A binder for this site on the transcriptional repressor RbsR has to satisfy two kinds of chemistry at once. The exposed edge of a β-strand offers backbone groups that need hydrogen-bond partners, while the aromatic and aliphatic side chains beside it need a nonpolar cover. Every structure and every shift in binding described here was predicted by computation, and none was checked by measurement.

The target sequence was: MTSDFEFGGGFSAMQQLLALPQRPQAVFVGNDAMAVGAYQALYQAGLQIPQDMALVGYDDIELARYMTPPLTTIHQPKDELGELAIDVLIHRMADPQQIQQRVQLTPELVVRGSA

The starting binder, a 90-residue miniprotein, was: DNRFRSRFGPRDYFYIVVILAEPEGNYEEFVEELEEEFEKEGFDERDVEVFFDPDLHVNRVYFRNRSARRKILRVIAKVIRRWKRRARRQ

Modelled complex:
């Protein structure tokens, strides 16, 4: 699978999986752009997401919220060092419930309709 | 005690594919990390089977118990994120 274009690469990869004697029930696609291509391949095959095949992407790009169904994906963490410094500062200052909730509730896996 | 014995076995097997966007990665190391994480969650080789498929250049995950699907997906996501974070730092 040697595509220089992520949309086309996702499409081609999904077509190869659909040609297998037994297709997978779920696919973690390399990133959200590849997932766009995978969606098209499933659509052309007449298959429904997630009922016939669940998909999970990576990056959580803006487009993921607007795919049909909206794409379940893995949120790419920010700079680990910067995030740790911010977390430490917040915990050492006042502990407002709202600030603590934002730090603690930022999900790494963003569950939407594709999985 | 029911055991996984077939990659393409009965309808009770759940079959997941993992495509990593980094084709140059060490996919055997990814399999090892995934197996370690599954073990921490109480799965052993009889519950879930993981291997790299060099013909399709993907990782494959097989398990029998459909009720474990959500947990297995979460473990896979955790390992993917860890793996990609290391790739980004290099």
């Amino acid at each position: 699978m040697t595509s220089d274009f992520e949309f086309g690469g996702g499409f081609s990869a999904m077509q190869q999986l659909l040609a297998l004697p037994q297709r997978p029930q779920a696919v973690f696609v390399g990133n959200d752009a590849m997932a766009v291509g995978a969606y098209q391949a499933l659509y052309q095959a007449g298959l429904q997401i997630p009922q016939d095949m669940a998909l999970v992407g990576y990056d959580d790009i803006e487009l993921a919220r607007y795919m049909t169904p909206p794409l379940t994906t893995i949120h790419q963490p920010k700079d680990e060092l910067g995030e740790l410094a911010i977390d430490v500062l917040i915990h050492r200052m006042a502990d407002p419930q709202q600030i603590q909730q934002r730090v603690q509730l930022t999900p790494e896996l963003v569950v939407r309709g594709s999985a | 005690d029911n055991r996984f014995r077939s990659r393409f076995g009965p309808r009770d097997y759940f079959y997941i594919v993992v495509i990593l966007a980094e084709p140059e990665g060490n996919y055997e190391e990814f399999v090892e990390e995934l197996e370690e994480e599954f073990e921490k969650e109480g799965f052993d080789e009889r519950d879930v089977e993981v291997f790299f498929d060099p013909d399709l250049h993907v990782n494959r995950v097989y398990f029998r118990n459909r009720s474990a699907r959500r947990k297995i997906l979460r473990v896979i996501a955790k390992v993917i994120r860890r793996w990609k974070r290391r790739a980004r730092r290099q």

In the starting model, the binder's first strand paired with the target backbone from Gln25 to Gly30, and its second helix lay across the target's Phe28, Tyr58 and Ile74. Each variant was made from the current lead and compared with it, beginning with this design.

The R70M variant was flagged as probably tighter than the current lead. Arg70, on the binder's second helix, had made no steady contact with the target, whereas methionine packed against the target's Val111. A flexible, uncharged side chain presumably suited this nonpolar spot better than a guanidinium group did. The change was carried forward.

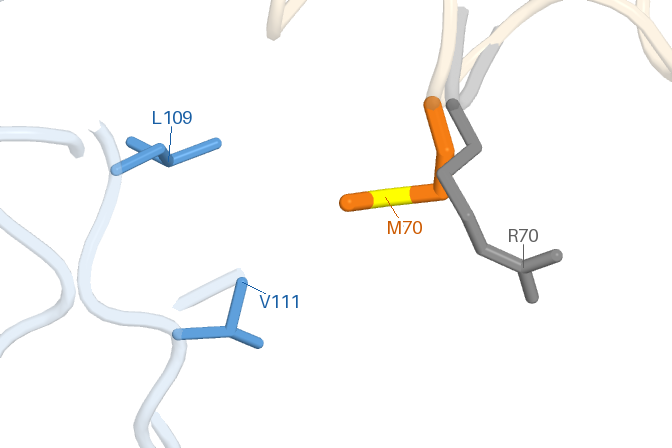
R70M near the target's Leu109 and Val111, with the old side chain in gray, the new one in orange and target residues in blue. The close-ups each come from a single predicted structure, whose polar contacts are dashed; the text counts only contacts that most of the models share.

The bottom line on Y15T was that predicted binding was unaffected. Tyr15, on the binder's first strand, had packed against the target's Arg23 and Pro24 and made backbone hydrogen bonds to Gln25. Threonine gave up Arg23 but preserved the rest, so the ring appeared dispensable when a strand-favoring, β-branched residue took its place. The lead kept tyrosine.

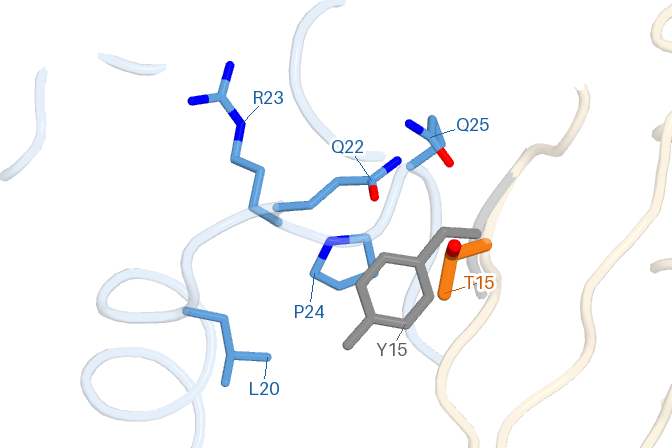
Y15T beside the target's Arg23, Pro24 and Gln25.

Applied to the current lead, R88N was binding-neutral in the prediction. Arg88, near the end of the binder's second helix, only grazed the target's Gln76, and asparagine did the same. With so little contact, the positive charge seemed to contribute little, and the change was not adopted.

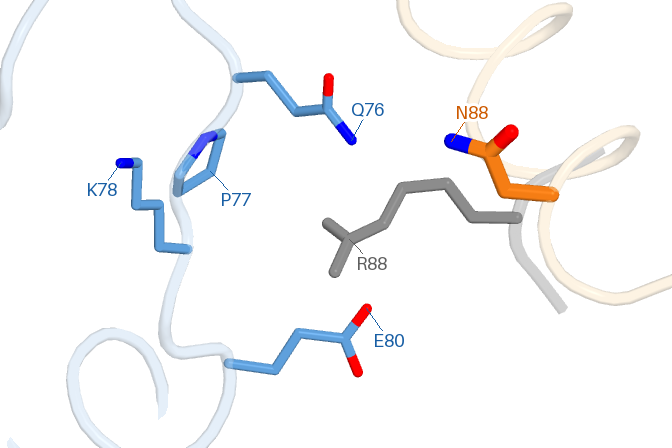
R88N near the target's Gln76, Pro77 and Lys78.

Y15G gave a worse predicted binder and was discarded. Glycine paired with the backbone of the target's Gln25 and Ala26, but the packing on Arg23 and Pro24 disappeared, as did a hydrogen bond from the binder's Tyr13 to the target's Gln22. Unlike threonine, glycine offers no side chain and favors strands poorly, either of which could have loosened this end of the pairing.

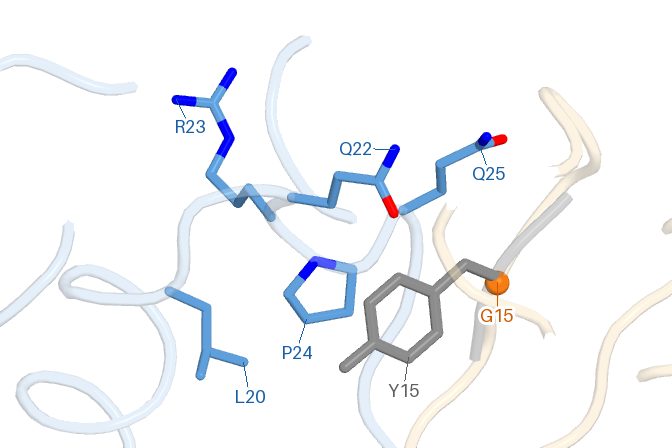
Y15G alongside the target's Gln22, Arg23, Pro24 and Gln25.

What the A21G variant did to computed binding was essentially nothing. Ala21, in the loop after the binder's first strand, had rested on the target's Gly30. Glycine scarcely reached it, while the binder's Ile19 picked up a contact with the target's Val29. These small shifts may have offset each other, and alanine stayed.

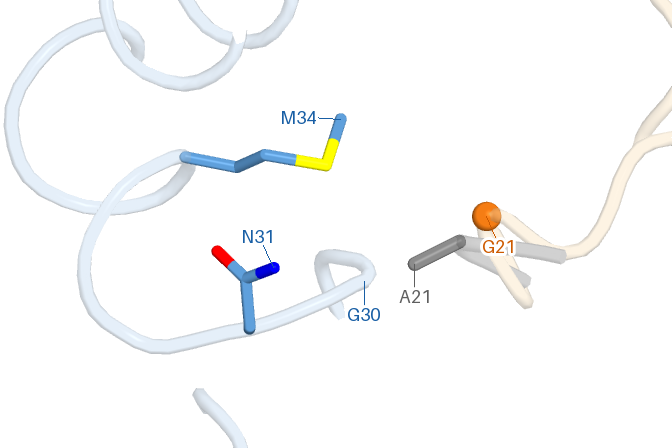
A21G next to the target's Gly30, Asn31 and Met34.

The Y15A variant was flagged as probably far looser than the current lead, and was dropped. Alanine lost the target's Arg23 but still touched Pro24, held the hydrogen bonds to Gln25 and added backbone pairing with Ala26. These contacts resembled threonine's and did not explain why alanine fared worse even than glycine. Taken together, the substitutions suggested that binder position 15 needed more bulk or strand preference than a methyl group supplies.

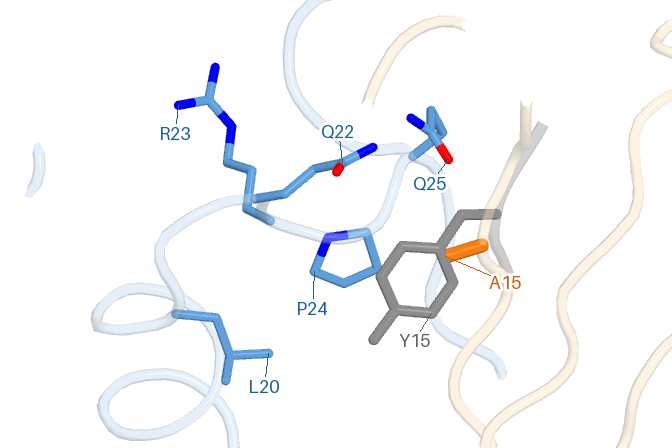
Y15A with the target's Arg23, Pro24 and Gln25.

For K84P, the bottom line was no change in predicted binding. Lys84, on the binder's second helix, had hydrogen-bonded to the backbone of the target's Gly30 and packed on Tyr58, and proline made no steady contact at all. Elsewhere, the binder's Tyr13 and Tyr15 gained hydrogen bonds to the target's Gln22, and Ile19 reached Val29. The binder's Tyr15 lost a bond to Gln25, and its Ala77 left the target's Ile74 and Leu109. This redistribution may have masked the cost of a residue that normally disrupts helices. Lysine was retained.

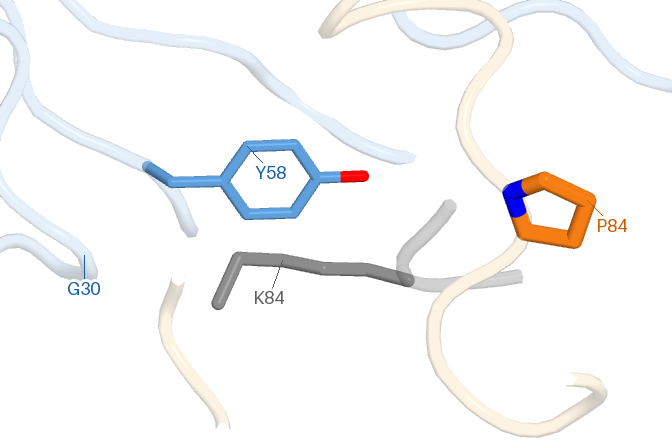
K84P opposite the target's Gly30 and Tyr58.

Introduced into the current lead, V17L was computed to be neutral for binding. The binder's Val17, in the middle of the paired strand, had packed against the target's Leu17, Pro24 and Val27. Leucine lost Val27 but kept the other two, along with the backbone bonds to Ala26 and Phe28, while the binder's Tyr15 traded a bond to the target's Gln25 for one to Gln22. This nonpolar patch apparently accepted either aliphatic shape, and valine remained.

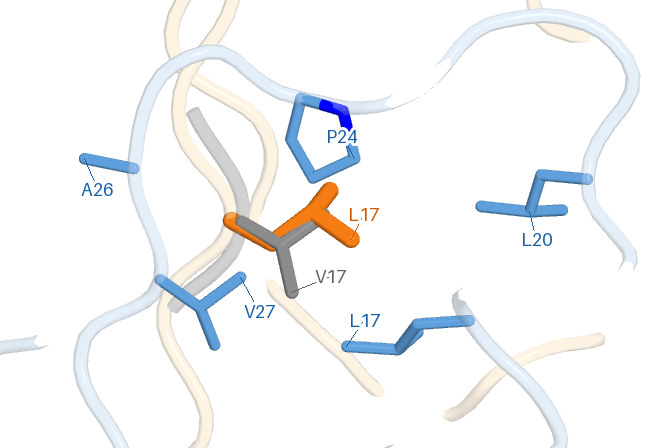
V17L among the target's Leu17, Pro24, Ala26 and Val27.

A77V made a worse binder in the model and was set aside. Ala77, on the binder's second helix, had sat against the target's Ile74 and Leu109. Valine kept Ile74 and exchanged Leu109 for Phe28, and one turn along, the binder's Arg81 lost its hydrogen bond to the backbone of the target's His75. The extra bulk probably disturbed the seating of the helix.

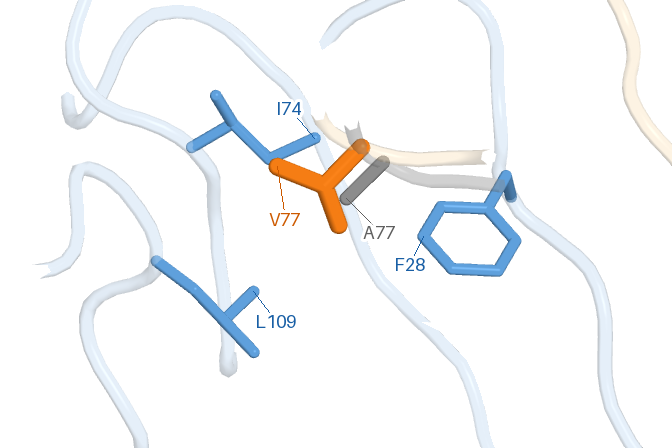
A77V facing the target's Phe28, Ile74 and Leu109.

The R88H variant did essentially nothing to predicted binding. Histidine lost even the glancing contact that the binder's arginine had made with the target's Gln76. As with asparagine, this pointed to a peripheral position, and the lead was left unchanged.

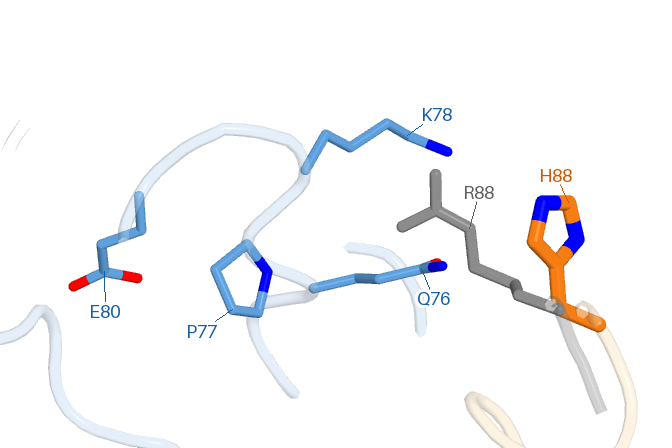
R88H in the vicinity of the target's Gln76, Pro77 and Lys78.

A77Y was flagged as probably much looser than the current lead. Tyrosine kept alanine's contacts with the target's Ile74 and Leu109 and added a hydrogen bond to the backbone of Pro107, and the binder's Leu56 gained a contact with the target's Gln16. However, the binder's Ile80 and Arg81 both came off Ile74, and Arg81 again lost its bond to His75. The ring seems to have propped the helix away from the target, costing its neighbors more than it gained for itself. Alanine was kept.

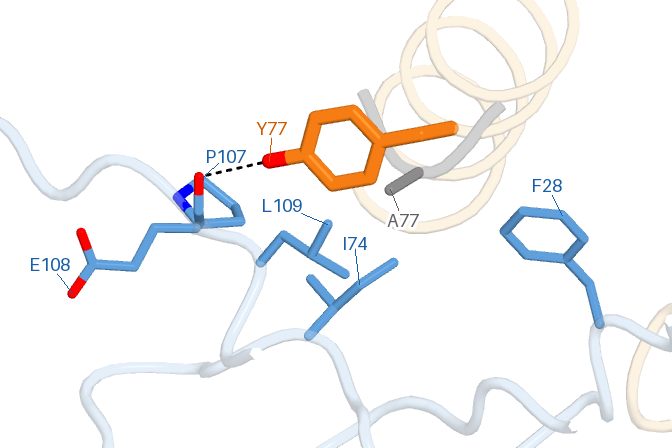
A77Y against the target's Ile74, Pro107 and Leu109.

The bottom line on K84R was that modelled binding held steady. Arginine reproduced both interactions of the binder's lysine, the hydrogen bond to the target's Gly30 backbone and the packing on Tyr58, as one might expect of another long side chain with a charged donor at its tip. It was not carried forward.

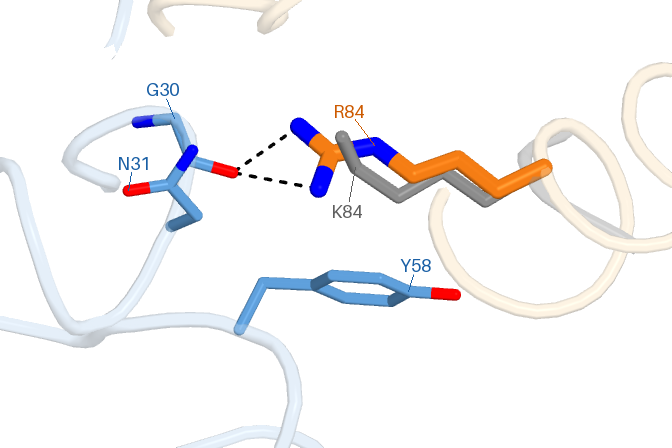
K84R near the target's Gly30, Asn31 and Tyr58.

Applied to the current lead, K84L was predicted to disfavor binding, and it was rejected. Leucine still packed on the target's Tyr58 but could not donate lysine's hydrogen bond to Gly30. That loss alone was an incomplete explanation, because proline had also lost the bond without penalty. Leucine may simply have lacked the compensating contacts seen in the proline variant.

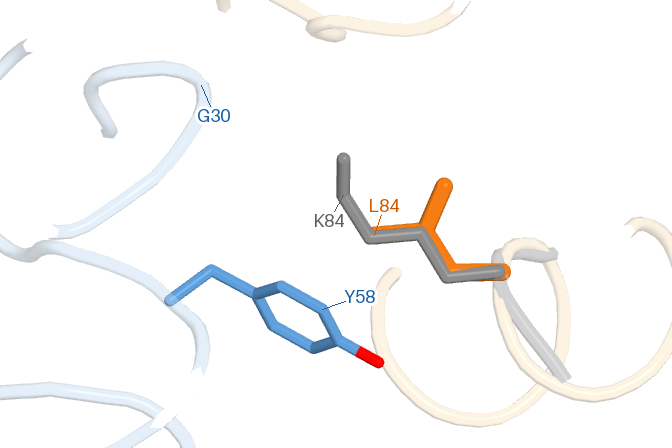
K84L beside the target's Gly30 and Tyr58.

F63Y yielded a better predicted binder. Phe63, on the binder's third strand, had no steady target contact, and tyrosine only brushed the target's Gln25. Elsewhere, the binder's Tyr15 gained a hydrogen bond to the backbone of the target's Gln22 and its Ile19 packed on Val29, while its Lys84 lost the bond to Gly30. The added hydroxyl may have acted indirectly, but similar shifts had appeared in neutral variants, so the contacts did not settle the cause. This variant became the current lead.

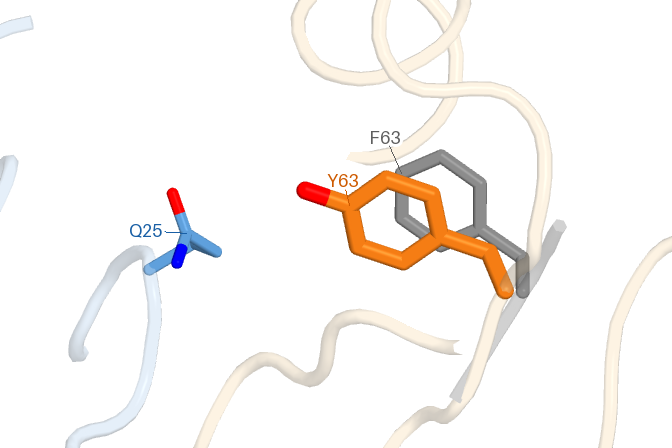
F63Y near the target's Gln25.

What A21G did to predicted binding in this new lead was essentially nothing. The binder's Ala21 now packed on the target's Phe5 as well as Gly30, and glycine weakened both contacts, while the binder's Lys84 recovered its bond to Gly30. The methyl group looked dispensable in both backgrounds, though the lead retained it.

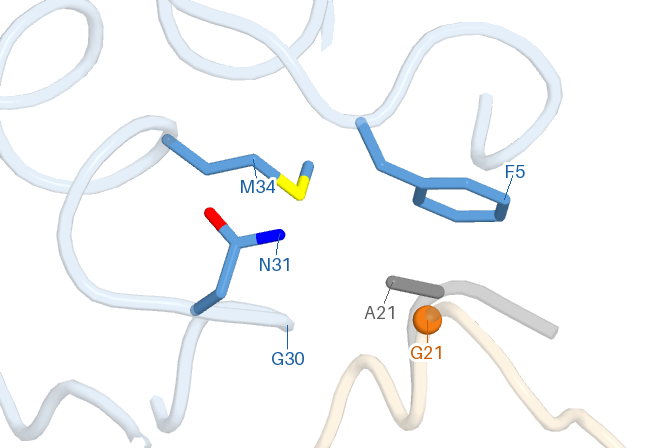
A21G with the target's Phe5, Gly30, Asn31 and Met34.

The I80V variant was flagged as probably indistinguishable from the current lead. Ile80, on the binder's second helix, had bridged the target's Phe28, Tyr58 and Ile74, and the shorter valine reached only Ile74. The binder's Ala77 picked up Phe28 and its Lys84 regained the bond to Gly30, which perhaps made up for the missing carbon. Isoleucine stayed.

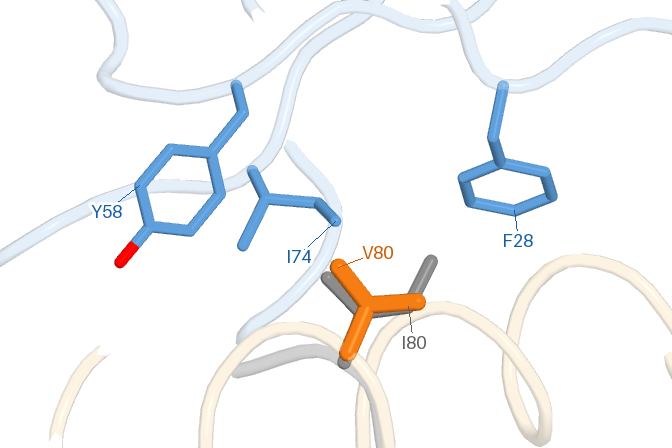
I80V facing the target's Phe28, Tyr58 and Ile74.

On I19V, the bottom line was unaltered binding in the computation. Ile19, on the binder's first strand, had packed on the target's Val27 and Val29. Valine lost Val27 but kept Val29 and the backbone bonds to Phe28 and Gly30. Preserving the pairing with a β-branched nonpolar residue was apparently enough, and the change was not taken up.

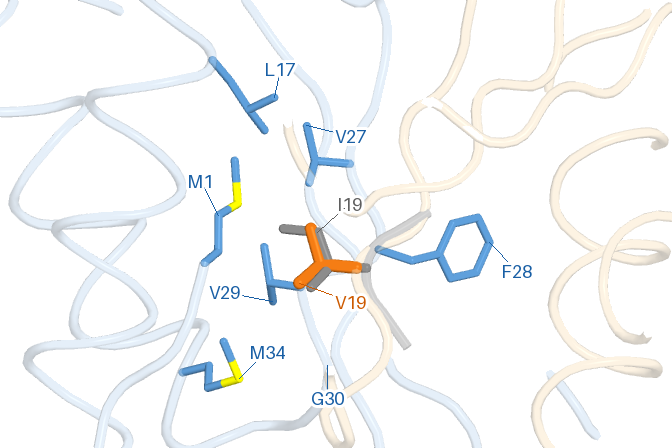
I19V along the target's Val27, Phe28, Val29 and Gly30.

The best design overall carried R70M and F63Y, and was predicted to bind far better than the start, with a confidently modelled interface. Its sequence was: DNRFRSRFGPRDYFYIVVILAEPEGNYEEFVEELEEEFEKEGFDERDVEVFFDPDLHVNRVYYRNRSARMKILRVIAKVIRRWKRRARRQ

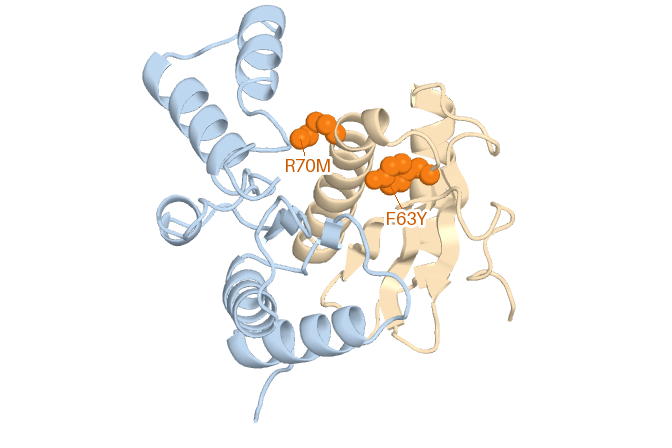
The final complex, with the target in pale blue, the binder in pale orange and the side chains that differ from the start as orange spheres.

For this target, the predictions favored a binder strand whose positions 15, 17 and 19 paired with the target backbone from Gln25 to Gly30. Tyrosine or threonine served at 15, whereas glycine and especially alanine were choices to avoid. Aliphatic residues suited 17 and 19, with some latitude in size. The target's Phe28 was covered by the binder's Ile16, Val18, Leu73, Ile76 and Ile80, although only the last was varied, and it tolerated valine.

Along the binder's helix, the predictions favored a small residue at 77, where valine and particularly tyrosine disrupted the hold of neighboring Arg81 on the target. Lysine or arginine suited 84, beside the target's Tyr58, and leucine did not. The predicted gains came from the margins, with methionine at binder position 70, which finally rested on the target's Ala115, and tyrosine at 63 near the target's Gln25. Binder positions 21 and 88 tolerated the changes tried, although Arg88 formed a salt bridge with the target's Asp59 in the final model and was not retested there.